# Reading an Antibody Interface on an Actin-Family Protein

## The starting complex

The target is an actin/actin family protein from *Thermoanaerobacter*; the sequence shown may be only one domain of it. The binder is an antibody Fv, with a heavy chain (HC) and a light chain (LC), each numbered sequentially from its first residue. Both the structures and the binding effects described here are computed; none has been measured in a laboratory.

Target sequence: MINDISPLVVDPGTGTVRCGTGYCSYTHIKVSHVGMLVAAEFYADFVIVNGGYDYISKVYDHAIAMVGTYSLTSFGINKAWEDISGPAYATLEWEGSTIGGYYTTTFRLMIIRWKR

Starting design: VH: EVKLHQSGAELVNPGASVKISCKAPGYTLKNDFIEWVKQRPGHGLEWIGEIFLYLGSANYNEKFKDKATFTADTSSNTAYMQLSSLTSDDSAVYYCAKNPEFYWGQGTTVTVSS VL: DIELTQSPSSMYASLGERVTITCKASQDVGYALNWFQQKPGKSPKTLIYHASKLQDGVPSRFSGSGSGQDYSLIISSLEFEDMGIYYCLQDKYLPLTFGGGTKLELK

Here is the predicted structure of the unmutated complex.
């Protein structure tokens, strides 16, 4: 089972937004999910370009908390630039057991930049 | 250790202009700004403004908007600050820094003769 | 403009002593608070960025904490090379603003 979470409108919270002509630069933006049995977060820096392609520059400071056991499988930027072939996106991925211990489940927390 | 490289010291006449360079190591695809800072004894540190390297777009401190002009050459990863109509108040050490993470240049001393 | 108030403005400390320098912002600057050191005749050297992240090449005796309006730089065990002036800097809001500095001297 995979849980994909993508913010549509970005509230900088404790992070920073800085805009100039043709762009807004977002720094230290929290990407998170909080559920009853699993919680995860990481931070991202990215640029929204007016009339152009968005770009993810950095992801960092991941954290995972869940009932049971888990192991991190990957954390990073999968595609830095949005373009005609697809979105810019980054993924925190882990495997864990939340029920009975008989099966492992793949979990994902993602940031996706796509103007579509 | 990452360091920015600035052009050398300048001794200039009042009313002249000076252009300071700041070469940033690394790549241009990051979410990076070059910050420009003035330091004088007794006046602390003052932010002059910044340039967003990816797009060459500048933000100026209102105090310096008629004094400083920023440009960038993304092919050489170099930012420039031009100071115009120099007076003795412009005598200072000028620093650049790459933001985020604030890697500083070595400073450029500008001395405006009397 | 965001005002950063550093305390103390100067201090004396002994080798091996734990040193704490504070920076209070006039508004919430989140994690956009940075600390740098400057020695006489030298360029600034960033110690801490994003309030608590240690810069590459900076000894682990340096740490930063805080968020919102109240921030601290901590030197866990003072060494001779740590003398100089320490500044905080916020970059959440334009214009970027600096603290007044804290001069750190050996007893």

The antibody sits across a group of target strands and the loops beside them. Both chains meet at target Arg18: HC Phe33 and Glu50 contact it, Glu50 through a salt bridge, as do LC Asp91 and Leu94. HC Phe52, Leu55 and Ser57 cover target Tyr23, while HC Tyr54 reaches Trp81. HC Asn31 hydrogen-bonds to Ser25 and to the backbone of Tyr26, and HC Glu101 pairs with Lys58. On the LC side, Tyr31 lies against Thr14 and His28, Lys53 pairs with Asp61, and Lys92 bonds to the backbone of Gly13 and Gly15.

## CDR-H2 over the strands

The first mutant combines HC L55F with LC Y93K and L94V. HC Leu55 touches target Tyr23, LC Leu94 touches Arg18, and LC Tyr93 has no steady target contact. Computed binding goes up, and this mutant becomes the current lead. Phe55 now reaches Val49 as well as Tyr23, LC Val94 stays on Arg18, and Lys93 still touches nothing steadily. The larger aromatic ring may help, but the three changes are not separated.

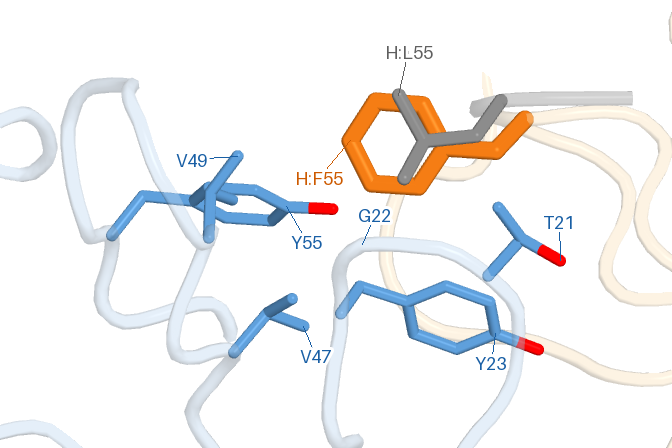
HC L55F near target Tyr23, Val49 and Tyr55, with the old side chain gray, the new one orange and the target's residues blue. The close-ups each come from a single predicted structure, whose polar contacts are dashed; the text follows the consensus of the predictions, so the two can differ.

The next mutant carries HC Y54W and E101D with LC D91S. In the lead, HC Tyr54 lies against target Tyr55 and Trp81, HC Glu101 pairs with Lys58, and LC Asp91 makes a backbone hydrogen bond to Arg18. Computed binding stays about level, so the lead is unchanged. Trp54 spreads onto Val47 and Val49, but Asp101 loses the salt bridge, as does HC Glu35 with Arg18. Ser91 keeps its backbone bond. Gains and losses may offset each other.

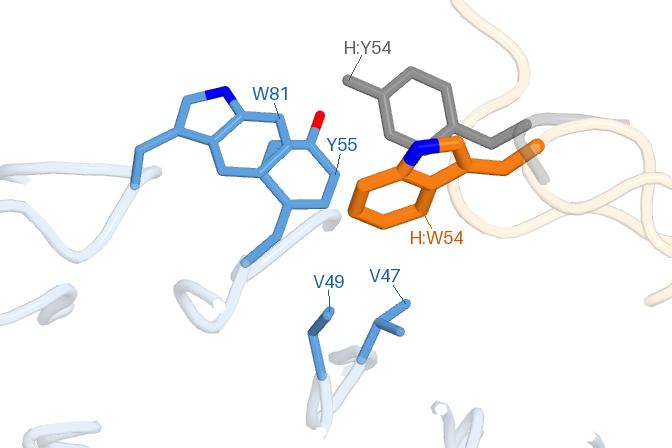
HC Y54W beside target Val47, Val49, Tyr55 and Trp81.

## CDR-L1 and CDR-L2 beside His28

Another mutant joins HC F55Y to LC Y31W and D91G. HC Phe55 covers target Tyr23 and Val49; LC Tyr31 shares a backbone-to-backbone hydrogen bond with Thr14 and touches Thr14, His28 and Tyr43; LC Asp91 holds Arg18 through its backbone. Computed binding falls sharply, and the lead stands. The model does not place this complex reliably, so no new contacts can be described and no single change can be blamed.

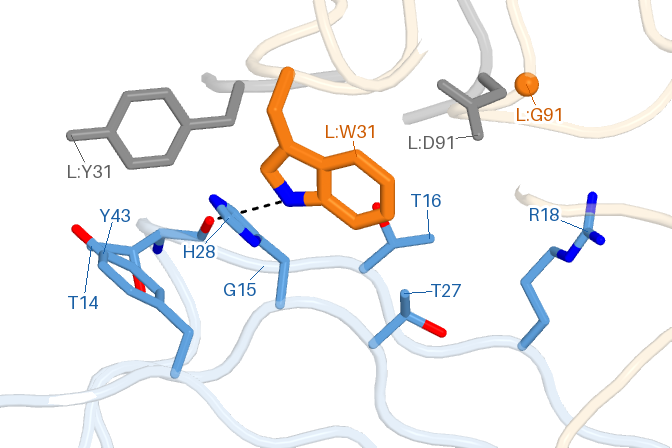
LC Y31W and D91G near target Thr14, Arg18, His28 and Tyr43.

LC Y31F is then tested alone, replacing the same Tyr31 with a ring that lacks the hydroxyl. This change is expected to reduce affinity, and the lead remains. Phe31 keeps every listed contact with Thr14, His28 and Tyr43, so the contacts do not explain the drop. Losing a polar group is one possible cause.

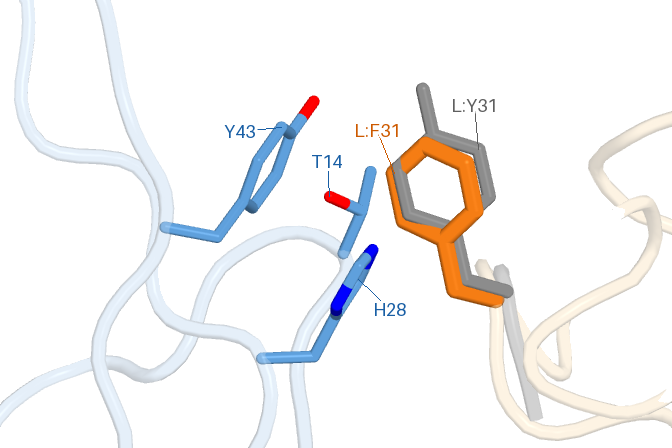
LC Y31F against target Thr14, His28 and Tyr43.

LC K53Y, also a single change, replaces the lysine that pairs with target Asp61. It is expected to enhance affinity and becomes the current lead. Tyr53 hydrogen-bonds to Asp61 and also lies against His28, Tyr60 and Asp61. An aromatic side chain that keeps a polar link probably suits this mixed patch better than charge alone. Elsewhere, HC Pro100 now touches Thr27.

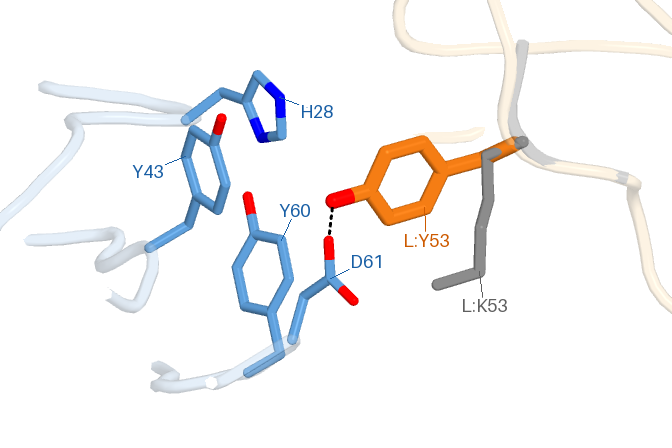
LC K53Y facing target His28, Tyr60 and Asp61.

LC Y31P returns to position 31, where Tyr31 still has its backbone bond with Thr14 and its contacts with Thr14 and His28. Computed binding drops a long way, leaving the lead in place. Pro31 touches Thr14 and Gly15 but loses the backbone bond and His28. LC Lys92 also loses its bond to the backbone of Gly13, and HC Pro100 leaves Thr27, although LC Tyr53 gains a hydrogen bond to His28. Proline's rigid ring is probably a poor fit for a loop that bonds through its backbone.

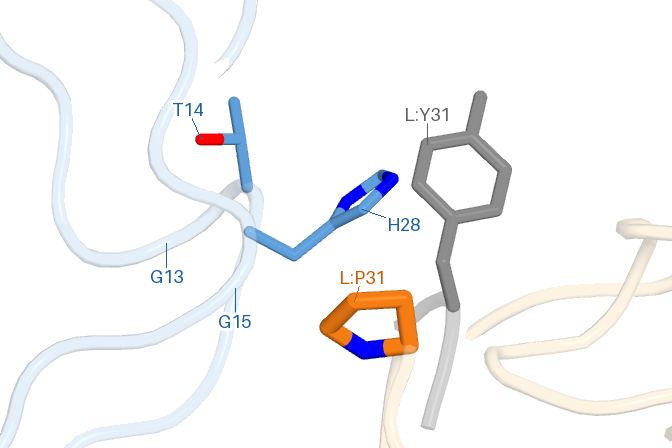
LC Y31P near target Thr14, Gly15 and His28.

The following mutant pairs LC Y31T with HC I34M. Tyr31 has the contacts just described; HC Ile34 has no steady one. Together they raise computed binding, and the pair is carried forward as the current lead. Thr31 keeps the backbone bond with Thr14, adds a side-chain hydrogen bond to the backbone of Thr14, and still touches His28. Met34 remains without steady contact. A small polar side chain appears to suit this spot, though the pair leaves the credit undivided.

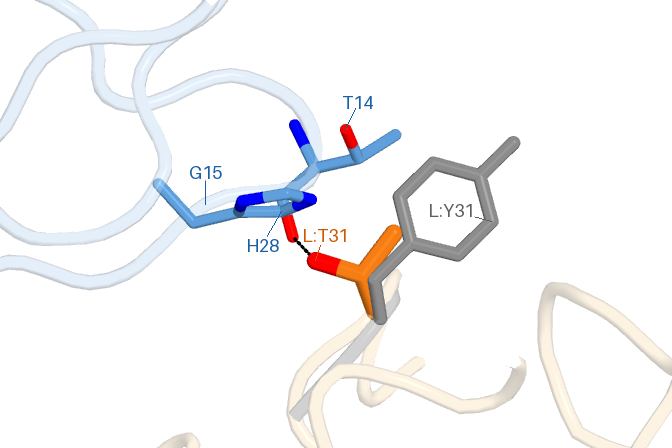
LC Y31T beside target Thr14 and His28.

## The aromatic patch and its edges

The next mutant holds HC F33Y and F55L with LC A32F. HC Phe33 lies on target Arg18 and Ser25, HC Phe55 on Tyr23 and Val49, and LC Ala32 only grazes Thr14 and Thr16. Computed binding goes down steeply, so nothing is carried forward. Tyr33 gains a hydrogen bond to Tyr23 but leaves Ser25; Leu55 loses Val49; Phe32 presses on Gly15, Thr16 and Thr27. Nearby, HC Asn31 leaves Val47, HC Phe52 leaves Ser25 and HC Pro100 leaves Thr27. The bulkier Phe32 may disturb its surroundings, but the shared result cannot show this.

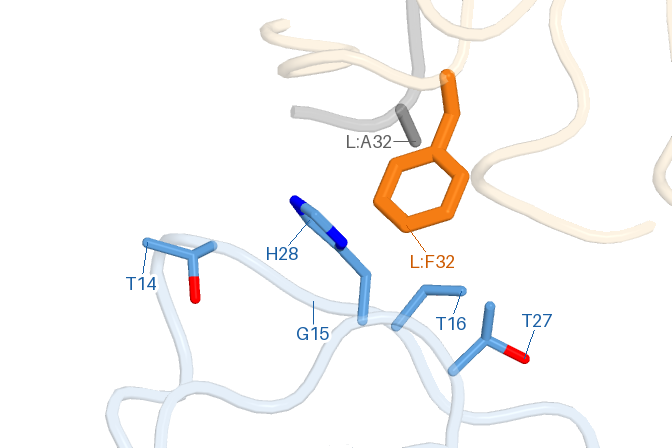
LC A32F among target Gly15, Thr16 and Thr27.

HC E35D, Y54L and S57I come together next. Glu35 forms a salt bridge with target Arg18, Tyr54 covers Tyr55 and Trp81, and Ser57 touches Tyr23. The combination lowers computed binding, and the lead holds. Asp35 has no steady contact, Leu54 only brushes Trp81, and Ile57 covers both Thr21 and Tyr23. Aspartate's shorter side chain and the missing ring at 54 are both plausible causes.

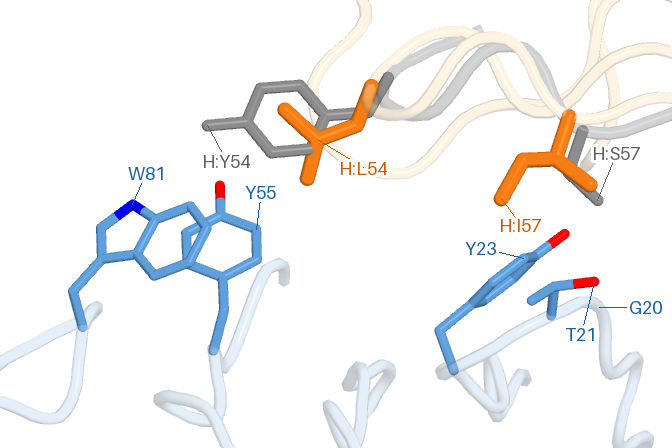
HC Y54L and S57I near target Thr21, Tyr23, Tyr55 and Trp81.

A related mutant pairs HC Y54V with S57L, starting from the same Tyr54 and Ser57 contacts. It too is expected to reduce affinity, and the lead does not change. Val54 only grazes Tyr55, while Leu57 reaches Thr21 and Tyr23. The added contact at 57 does not rescue the pair, perhaps because a small aliphatic side chain cannot replace the ring at 54.

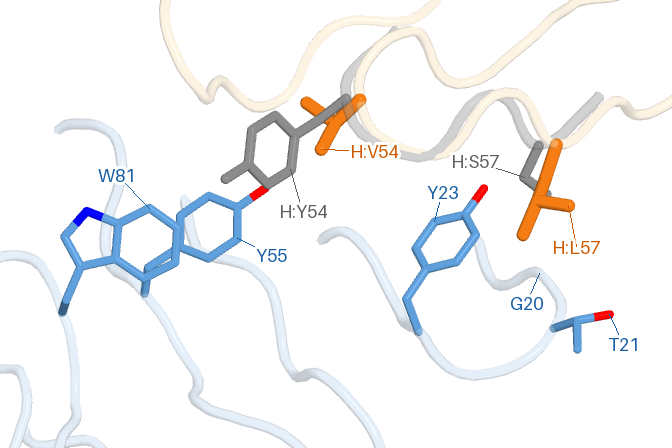
HC Y54V and S57L near target Thr21, Tyr23, Tyr55 and Trp81.

## CDR-L1 and CDR-L3 around Arg18

LC T31G tests the lead's Thr31 alone, with its two hydrogen bonds to Thr14 and its contact with His28. Computed binding goes down, and Thr31 stays. Gly31 keeps no steady target contact, which suggests that the threonine side chain helps hold this loop in place.

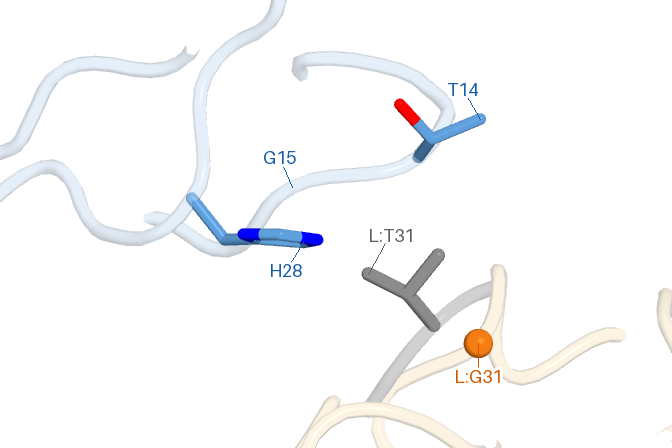
LC T31G near target Thr14 and His28.

HC Y54K then joins LC D91E. Tyr54 covers target Tyr55 and Trp81; Asp91 makes its backbone bond to Arg18. This pair brings a large fall in computed binding and is not kept. Glu91 forms a salt bridge with Arg18, but Lys54 touches only Trp81, and HC Asn31 trades Ser25 and Val47 for Tyr55. HC Lys30 loses its backbone bond to Tyr55. The new salt bridge does not make up for the rest, whichever change is responsible.

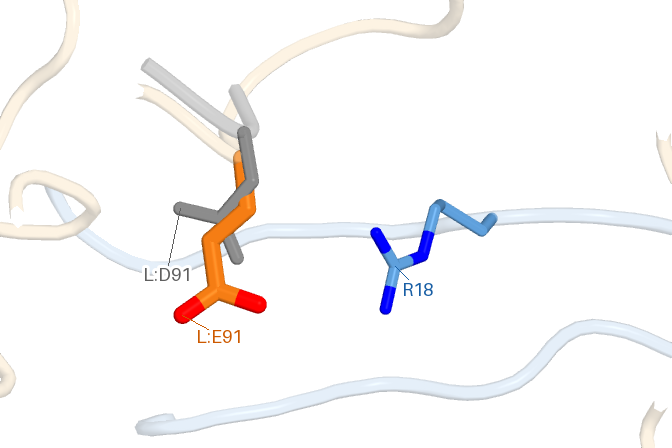
LC D91E facing target Arg18.

Three changes follow: HC F33L, LC T31L and LC L96P. HC Phe33 lies on Arg18 and Ser25, LC Thr31 is bonded to Thr14 and touches His28, and LC Leu96 only grazes Arg18. Computed binding again falls far, and the lead survives. With no reliable placement for the complex, neither the new contacts nor the cause can be read.

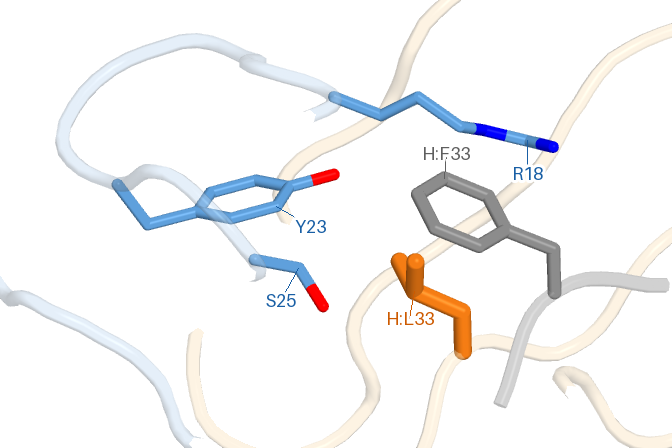
HC F33L near target Arg18, Tyr23 and Ser25.

## CDR-H2 and CDR-H1 near Tyr55

HC F52L is a single change to the phenylalanine lying on target Tyr23 and Ser25. It costs a great deal of computed binding, so Phe52 stays. Leu52 keeps Tyr23 but not Ser25. HC Lys30 and Tyr54 lose Tyr55, and LC Val94 loses Arg18, while HC Phe55 gains Val47. Losing the aromatic ring probably weakens more than its own contact.

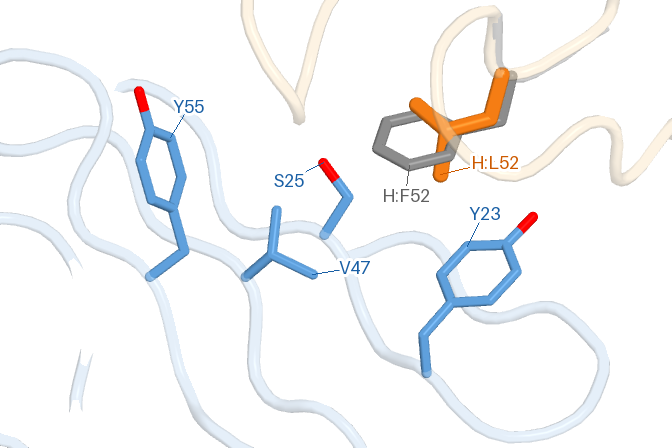
HC F52L near target Tyr23, Ser25, Val47 and Tyr55.

HC K30T replaces a lysine whose backbone hydrogen-bonds to target Tyr55. Alone, it is expected to enhance affinity and becomes the current lead. Thr30 keeps that backbone bond and now lies against Tyr55 and Trp81. A smaller, uncharged side chain may settle more easily beside these aromatic residues.

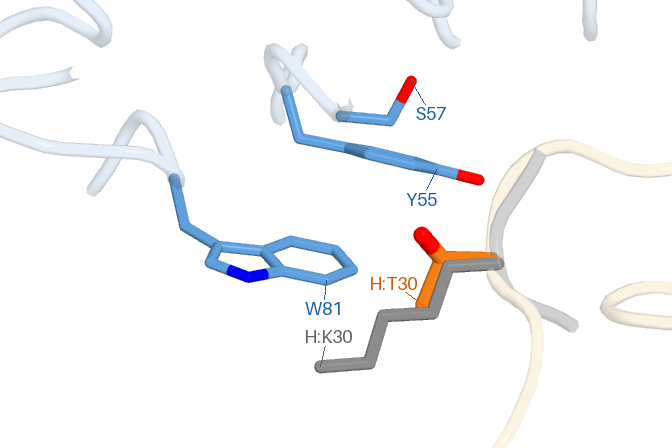
HC K30T beside target Tyr55 and Trp81.

This mutant is the overall best, with computed binding far above that of the starting design. It carries HC K30T, I34M and L55F, and LC Y31T, K53Y, Y93K and L94V.

Final design: VH: EVKLHQSGAELVNPGASVKISCKAPGYTLTNDFMEWVKQRPGHGLEWIGEIFLYFGSANYNEKFKDKATFTADTSSNTAYMQLSSLTSDDSAVYYCAKNPEFYWGQGTTVTVSS VL: DIELTQSPSSMYASLGERVTITCKASQDVGTALNWFQQKPGKSPKTLIYHASYLQDGVPSRFSGSGSGQDYSLIISSLEFEDMGIYYCLQDKKVPLTFGGGTKLELK

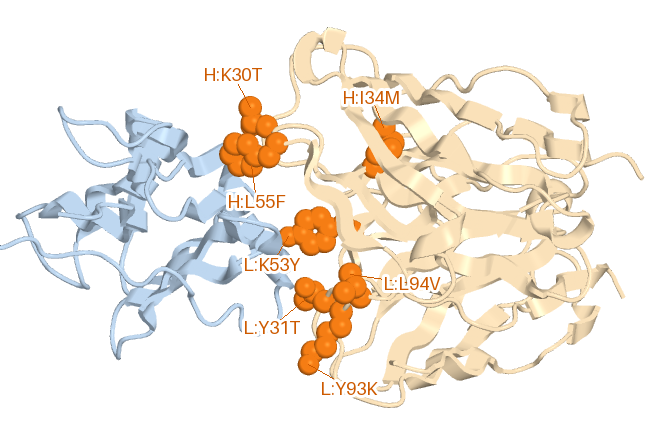
The whole final complex, with the target pale blue, the binder pale orange and the side chains that differ from the start shown as orange spheres.

## What this surface asks of a binder

The predictions favor an aromatic HC face over target Tyr23, Tyr55 and Trp81. Phe52 has the clearest support, since leucine alone is costly there. Phe at 55 and an aromatic residue at 54 also look favorable, but every test of them came with other changes. The same doubt applies to keeping Phe33. At HC 30, a small polar threonine is preferred to lysine.

Arg18 calls for acidic partners: Glu50 and Glu35 pair with it in the final model, though Glu50 is untested and Glu35 was changed only in company. Glu101 still pairs with Lys58, but its value is likewise unproven.

On LC, position 31 favors a small polar side chain that bonds to Thr14. Proline, glycine and phenylalanine each lower the prediction on their own, and proline does so most. Position 53 favors tyrosine, which joins aromatic contact to a hydrogen bond with Asp61. The advice, then, is to keep the rings over the strands, keep LC 31 small and polar, and not to expect one added contact to repay the loss of an established one.